# Designing a nanobody against ribosomal protein uS9

The target is uS9, a protein of the small ribosomal subunit of *Treponema pallidum*. Its site is an arginine-rich surface spanning several strands, a helix and nearby loops.

Target sequence: MKNLGIGTGRRKTAVARVCIRMGNGNVTVNRRDVGAYFPTAEQLRRVREPLFATANERRYDVIVNVYGGGLDGQAGACAHGIARALVRADASNQASLRAGGLLTRDSRMVERKKYGQRGARRRFQFSKR

Starting nanobody: QVQLVESGGGLVQPGGSLRLSCAASGFTISNYEMNWYRQVPGQGLEWVTSIETDGSTHYADSVKGRFTVSRDNPKSTVSLQMNSLKPEDTGVYYCMADNEDDAGDYHWGQGTQVTVSS

Predicted complex (target, then binder):
Amino acid sequence: MKNLGIGTGRRKTAVARVCIRMGNGNVTVNRRDVGAYFPTAEQLRRVREPLFATANERRYDVIVNVYGGGLDGQAGACAHGIARALVRADASNQASLRAGGLLTRDSRMVERKKYGQRGARRRFQFSKR
Amino acid sequence: QVQLVESGGGLVQPGGSLRLSCAASGFTISNYEMNWYRQVPGQGLEWVTSIETDGSTHYADSVKGRFTVSRDNPKSTVSLQMNSLKPEDTGVYYCMADNEDDAGDYHWGQGTQVTVSS
């Protein structure tokens, strides 16, 4: 099956790599059914939310490789990655995903910045107290 | 003109090695996560490996320990060293630049064929 959309999602330290193919609604995470991978109903709802928001629950098969973080972060990363992949599969999905806030990466995930000087940091050598 | 060009593909025996290269022109890769995907005959596009803007690397389970990705931001290139190749690694390998903060800012290369056959 050809991949129709590909996206990477992030939540806290979790990263999800998502591929979307034409199919019949199967969602797999790390080679397991999504229901077998995520133990709570809220996590499952979170992961499936972008599919519901675009009315695509049965149109695609979704394949996810996820790593990092805990299961809650992973569910969020999956949701984010699925949303990004859906936009790339069909641009008409963007409006409902944006309206639901599903395309927004968690703003608390801040990558460490690299500046021109290695080791640049605050001076702590000699505090005045 | 934005462009990604892959090279280094070819025919190799099982257990052999190849080194793929991805050269970017018209933009710098420093703000992009760089990715390798492969199109496997009969199975569609599969994520292989990624290297983040800070150099952190990630690999699919099927290639861990055999593949090594690296980036050279000043030269706008990404490399994929592939060792201990198996017939299952056969496919067209694509380089992909992804701005993780903008779903619409991404670029694909044209692909390079890797064939692992005895």

Numbering is sequential along each chain. Initially, binder E33 and E52 pair with the target's strand arginines, D98 pairs with its helix arginines R84 and R88, and the framework covers target I6 and Y67. All structures and binding effects here come from computation, not experiment. Each step is built on, and compared with, the current lead.

## Step 1: G104→T

Binder G104, in CDR3, has no lasting contact with the target. With threonine, predicted binding is stronger, and the substitution is kept. The binder shifts, but T104 only grazes target V87 and Q94, so the gain may come from restraining a flexible loop.

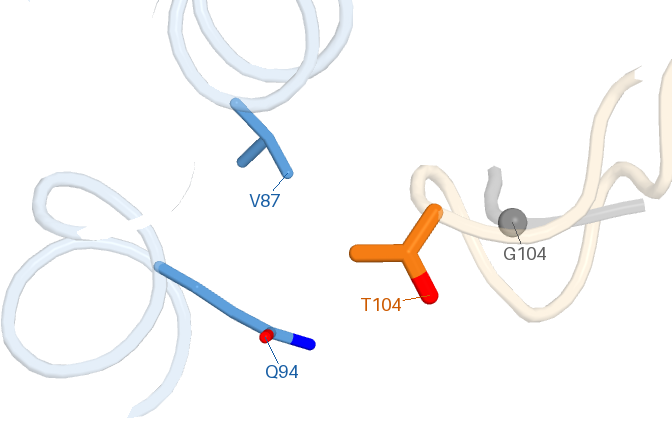
G104→T beside target V87 and Q94, with the old residue gray, the new one orange and target residues blue. The close-ups each come from a single predicted structure, whose polar contacts are dashed; a bond that most other predictions lack is treated as absent in the text.

## Step 2: E52→M

In CDR2, binder E52 forms a salt bridge with target R10. The methionine variant is a poorer predicted binder and is dropped. M52 rests against target V15, while binder E33 also loses its bridge to R10. A nonpolar contact probably cannot repay both charge pairs.

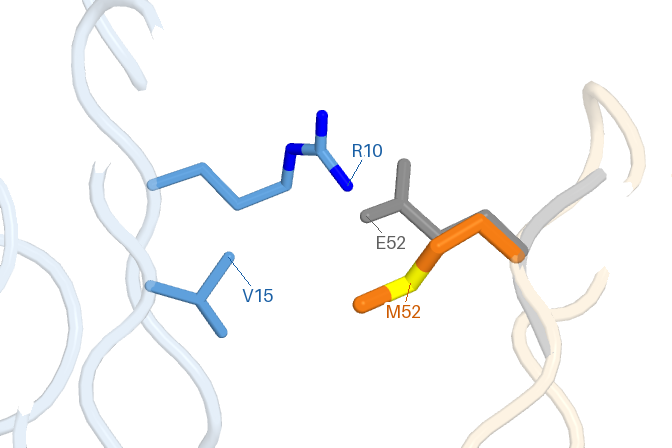
E52→M with target R10 and V15, the old binder overlaid on the new pose.

## Step 3: H58→Y and E100→G

Binder H58 (CDR2) brushes target R10, R17 and Y67. Binder E100 (CDR3) pairs with target R105 and makes a backbone hydrogen bond to R84. Predicted binding weakens, so neither substitution stays. Y58 packs against Y67 and G100 keeps the backbone bond, but the R105 bridge goes, as does binder A103's contact with target V87. The lost charge pair is one plausible cause.

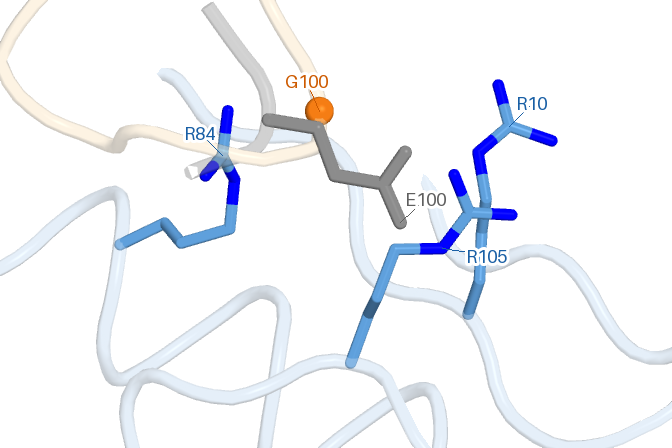
E100→G with target R10, R84 and R105.

## Step 4: S50→D

Binder S50, in CDR2, hydrogen-bonds to target R17. Aspartate leaves predicted binding about the same, and the current lead stands. D50 forms salt bridges with target R10 and R17, a gain perhaps offset by the cost of stripping water from its charge.

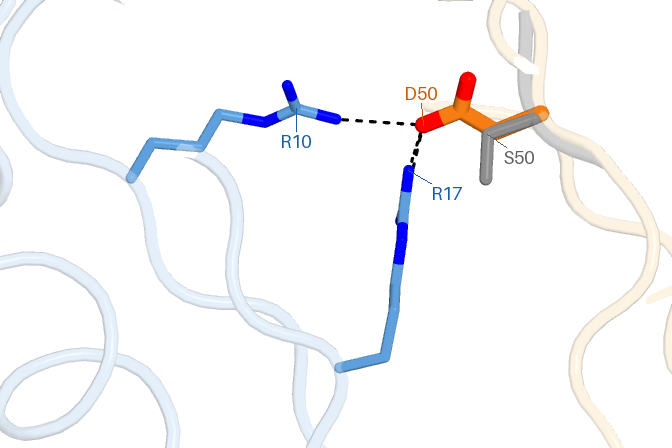
S50→D with target R10 and R17, the old binder overlaid.

## Step 5: D101→W and Y106→H

In CDR3, binder D101 grazes target R84, and binder Y106 lies against target R88. Predicted binding is far weaker, and both substitutions are discarded. W101 merely brushes target D106, while H106 packs and hydrogen-bonds with R88. Binder D98, E100 and A103 each lose a helix contact, which may explain the drop, though neither substitution can be singled out.

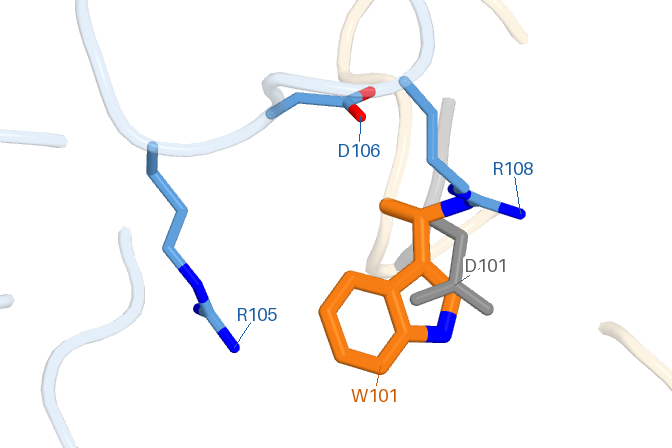
D101→W with target R105, D106 and R108, the old binder overlaid.

## Step 6: T104→K

Binder T104 lightly touches target V87 and Q94. Lysine makes a much poorer predicted binder, so threonine stays. K104 packs against both residues and hydrogen-bonds to Q94, so its contacts do not explain the loss. Its positive charge may be unwelcome near the target's arginines.

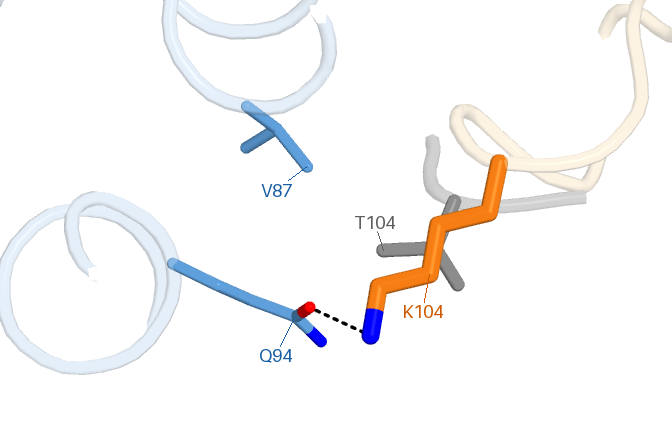
T104→K with target V87 and Q94.

## Step 7: N99→W and A103→V

In CDR3, binder N99 and A103 make backbone hydrogen bonds to target R84 and R88 respectively, and A103 sits against target R84 and V87. The variant is a better predicted binder and becomes the current lead. Both bonds survive, W99 reaches target A120, R121 and R122, and V103 adds packing against R88. Binder Y37, W47 and E100 also gain packing. The larger side chains likely improve the fit.

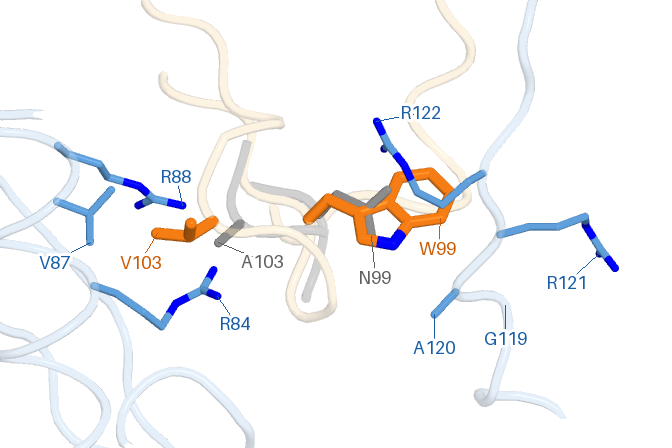
N99→W and A103→V with target R84, V87, R88 and G119 to R122, the old binder overlaid.

## Step 8: E52→M and E100→M

Binder E52 now only skims target R10 and R17, whereas binder E100 packs and forms salt bridges with target R10 and R105. Together the methionines weaken predicted binding and are set aside. M52 makes only glancing contact. M100 lies against target T8 and R10 and keeps the backbone bond to R84, but cannot pair charges, which probably contributes to the loss.

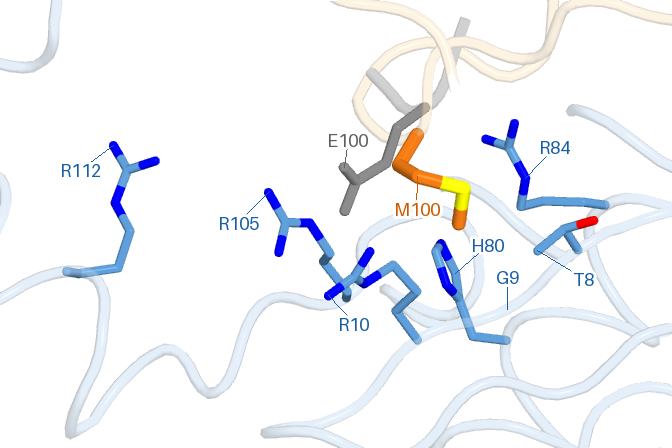
E100→M with target residues including T8, R10, R84 and R105.

## Step 9: V103→A

Binder V103 nestles against target R84, V87 and R88. On reverting it, predicted binding is far weaker, so valine remains. A103 keeps the backbone bond to R88 but packs only against R84. Valine's branched side chain appears to matter for covering the helix, at least alongside binder W99.

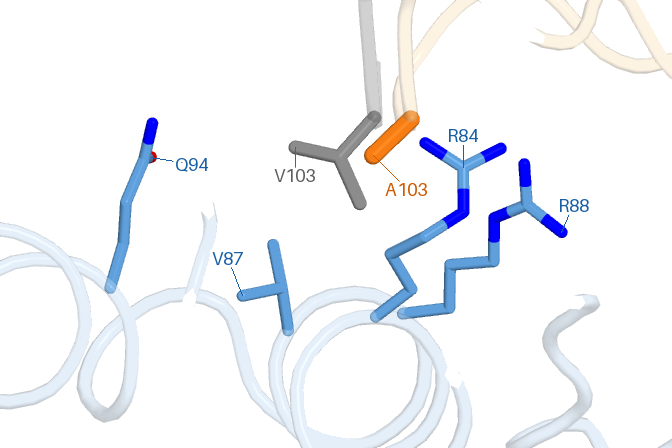
V103→A with target R84, V87, R88 and Q94.

## Step 10: S50→D and E52→M

Binder S50 hydrogen-bonds to target R17, and binder E52 grazes target R10 and R17. Predicted binding is stronger, and both substitutions join the current lead. D50 bridges to R17, hydrogen-bonds to target Y67 and packs against both, while M52 only brushes them.

Binder D98 leaves the helix arginines for target T8, R10 and R17, and binder E100 loses its backbone bond to R84. Neither substitution helped alone on an earlier lead. Moving the acid from position 52 to 50 may let charges gather around R17 without crowding, although the intervening CDR3 changes could also matter.

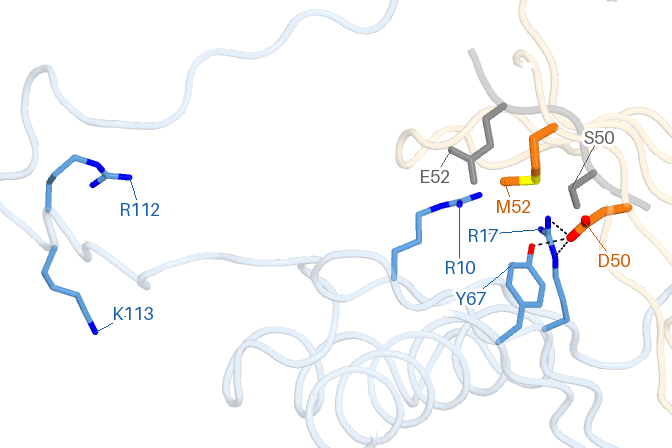
S50→D and E52→M with target residues including R10, R17 and Y67.

## Step 11: E100→M and V103→A

Binder E100 now just skims target R10 and R105, and binder V103 has no persistent contact. This pair gives a far poorer predicted binder and is dropped. M100 packs against target T8, R10 and R84, and A103 against the helix. Binder D98 regains its helix bridges, but W47, D50 and D98 lose strand contacts, suggesting a slide toward the earlier, less favorable arrangement.

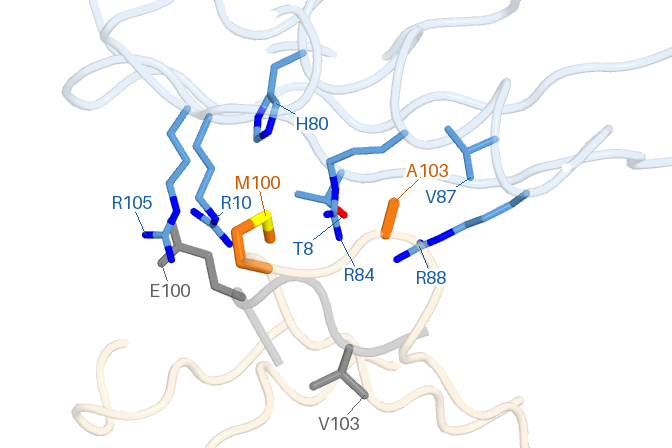
E100→M and V103→A with target residues including T8, R10, R84 and V87.

## Step 12: W99→N and V103→A

Neither binder W99 nor V103 holds a stable contact in the current lead. Reverting both weakens predicted binding, so the lead is unchanged. N99 finds no steady partner, A103 meets target R84, and binder D98 loses its bridge to target R10. The bulkier pair may help by shaping CDR3.

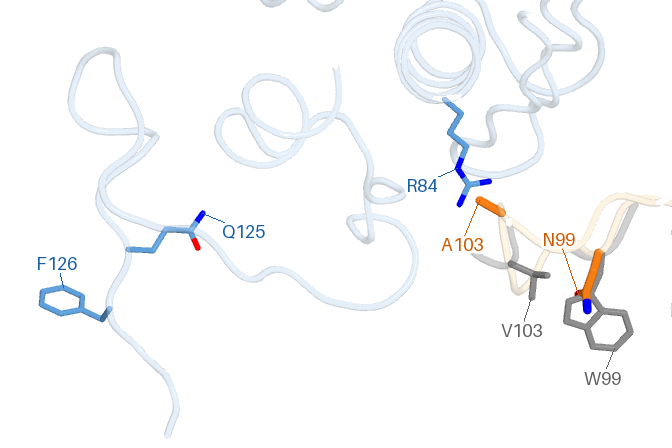
W99→N and V103→A with target R84, Q125 and F126.

## Step 13: E100→S

Binder E100 lightly touches target R10 and R105. With serine, predicted binding is essentially unchanged, and glutamate is retained. S100 grazes target R10 and R84. The acid seems dispensable once it no longer forms salt bridges.

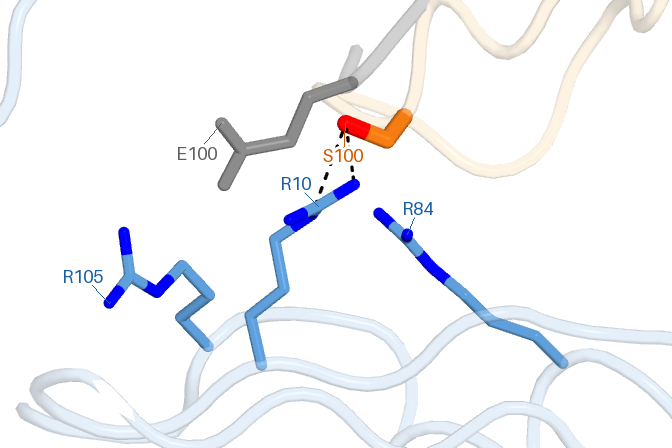
E100→S with target R10, R84 and R105.

## Step 14: D98→H

Binder D98 hydrogen-bonds to target T8 and pairs with R10 and R17. Histidine makes predicted binding much weaker and is rejected. H98 scarcely reaches T8 and R17, and a mostly neutral ring presumably cannot replace a carboxylate between arginines.

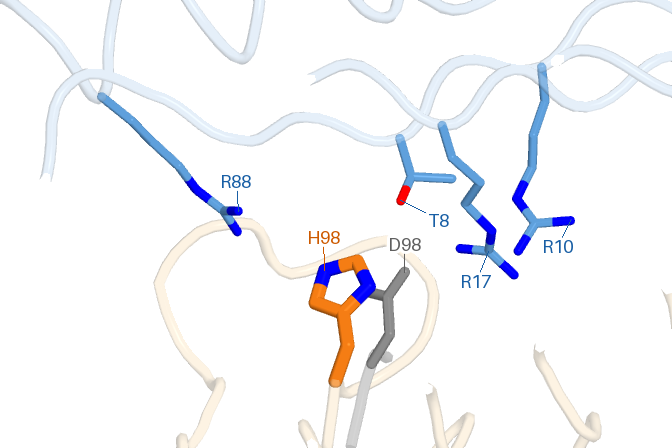
D98→H with target T8, R10, R17 and R88.

## Step 15: E33→K and T104→L

Binder E33, in CDR1, bridges to target R10 and R17, while binder T104 brushes target R88. The result is a far poorer predicted binder and is not kept. No reliable bound arrangement emerges, so the new contacts are unknown. Repulsion between K33 and the arginines is plausible, but leucine may contribute too.

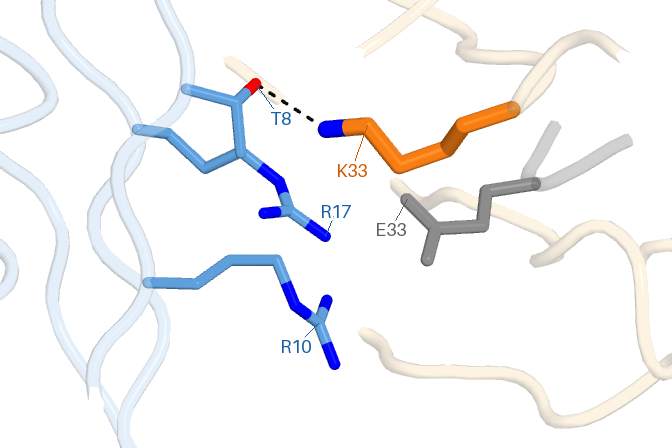
E33→K with target T8, R10 and R17.

## Step 16: E33→W

Here binder E33, the partner of target R10 and R17, changes alone. Predicted binding is far weaker, and glutamate stays. W33 lies against target T8 and R10 without salt bridges. Binder D98 loses R10 and returns to the helix arginines, while W47 and D50 lose strand packing. E33 likely anchors the binder over the strands.

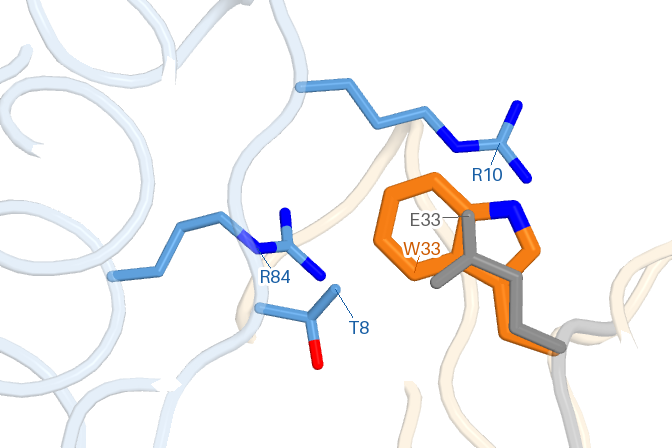
E33→W with target T8, R10 and R84, the old binder overlaid.

## Step 17: T28→W and H58→W

Binder T28 (CDR1) has no regular contact, and binder H58 rests on target Y67. The double tryptophan is a much poorer predicted binder and is discarded. W28 stays unengaged and W58 covers target V15 and Y67, but binder D50 loses packing against target R17, and D98 its bond to target T8. Bulk at position 58 may displace these acids, though W28's effect is not separated.

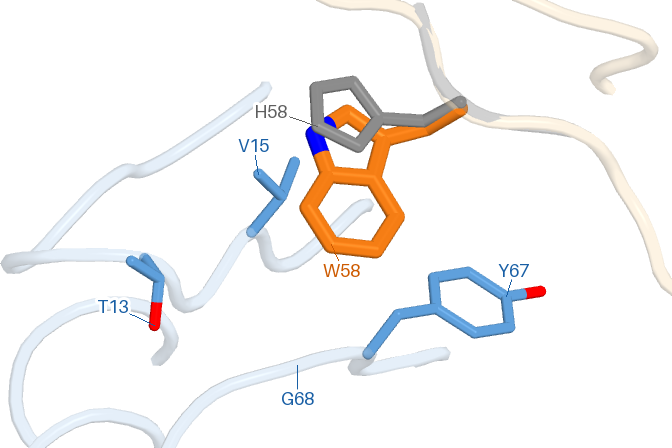
H58→W with target T13, V15, Y67 and G68, the old binder overlaid.

## The final design

The best design, from step 10, carries S50→D, E52→M, N99→W, A103→V and G104→T. Its predicted binding is far stronger than the starting nanobody's, and its interface is modelled with confidence.

Final sequence: QVQLVESGGGLVQPGGSLRLSCAASGFTISNYEMNWYRQVPGQGLEWVTDIMTDGSTHYADSVKGRFTVSRDNPKSTVSLQMNSLKPEDTGVYYCMADWEDDVTDYHWGQGTQVTVSS

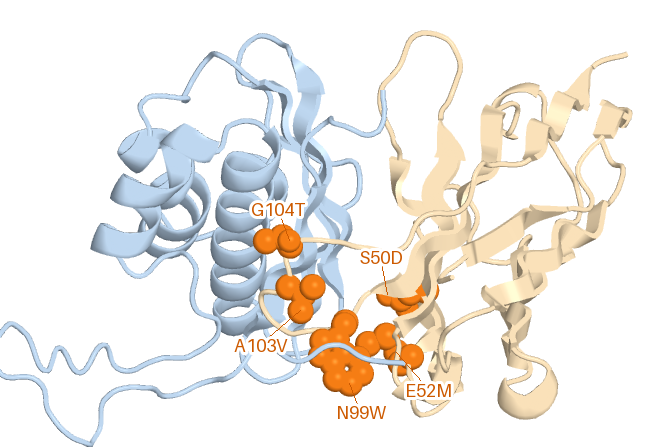
The final complex, with the target pale blue, the binder pale orange and side chains that differ from the start as orange spheres.

## What this target wants

The predictions favor acids at binder positions 33, 50 and 98, gathered around target R10 and R17. Replacing E33 or D98 is very costly, while D50 helps in a design that also carries neutral M52. Around this core, binder Y37, L45 and W108 give hydrophobic cover to target I6, and the rings of W47 and H58 meet target Y67. Binder Y106 holds target R88, and D102 pairs with target R123.

In CDR3, the predictions favor bulky W99 together with branched V103 and small, uncharged T104, possibly for loop shape, since they end up making little contact. Position 100 tolerates serine in the final arrangement.

The predictions argue against adding lysine near the arginines, removing acids engaged in salt bridges, shrinking V103, and adding bulk that disturbs existing charge pairs. Nearly every step shifts the binder, so a new local contact must be weighed against what is lost elsewhere.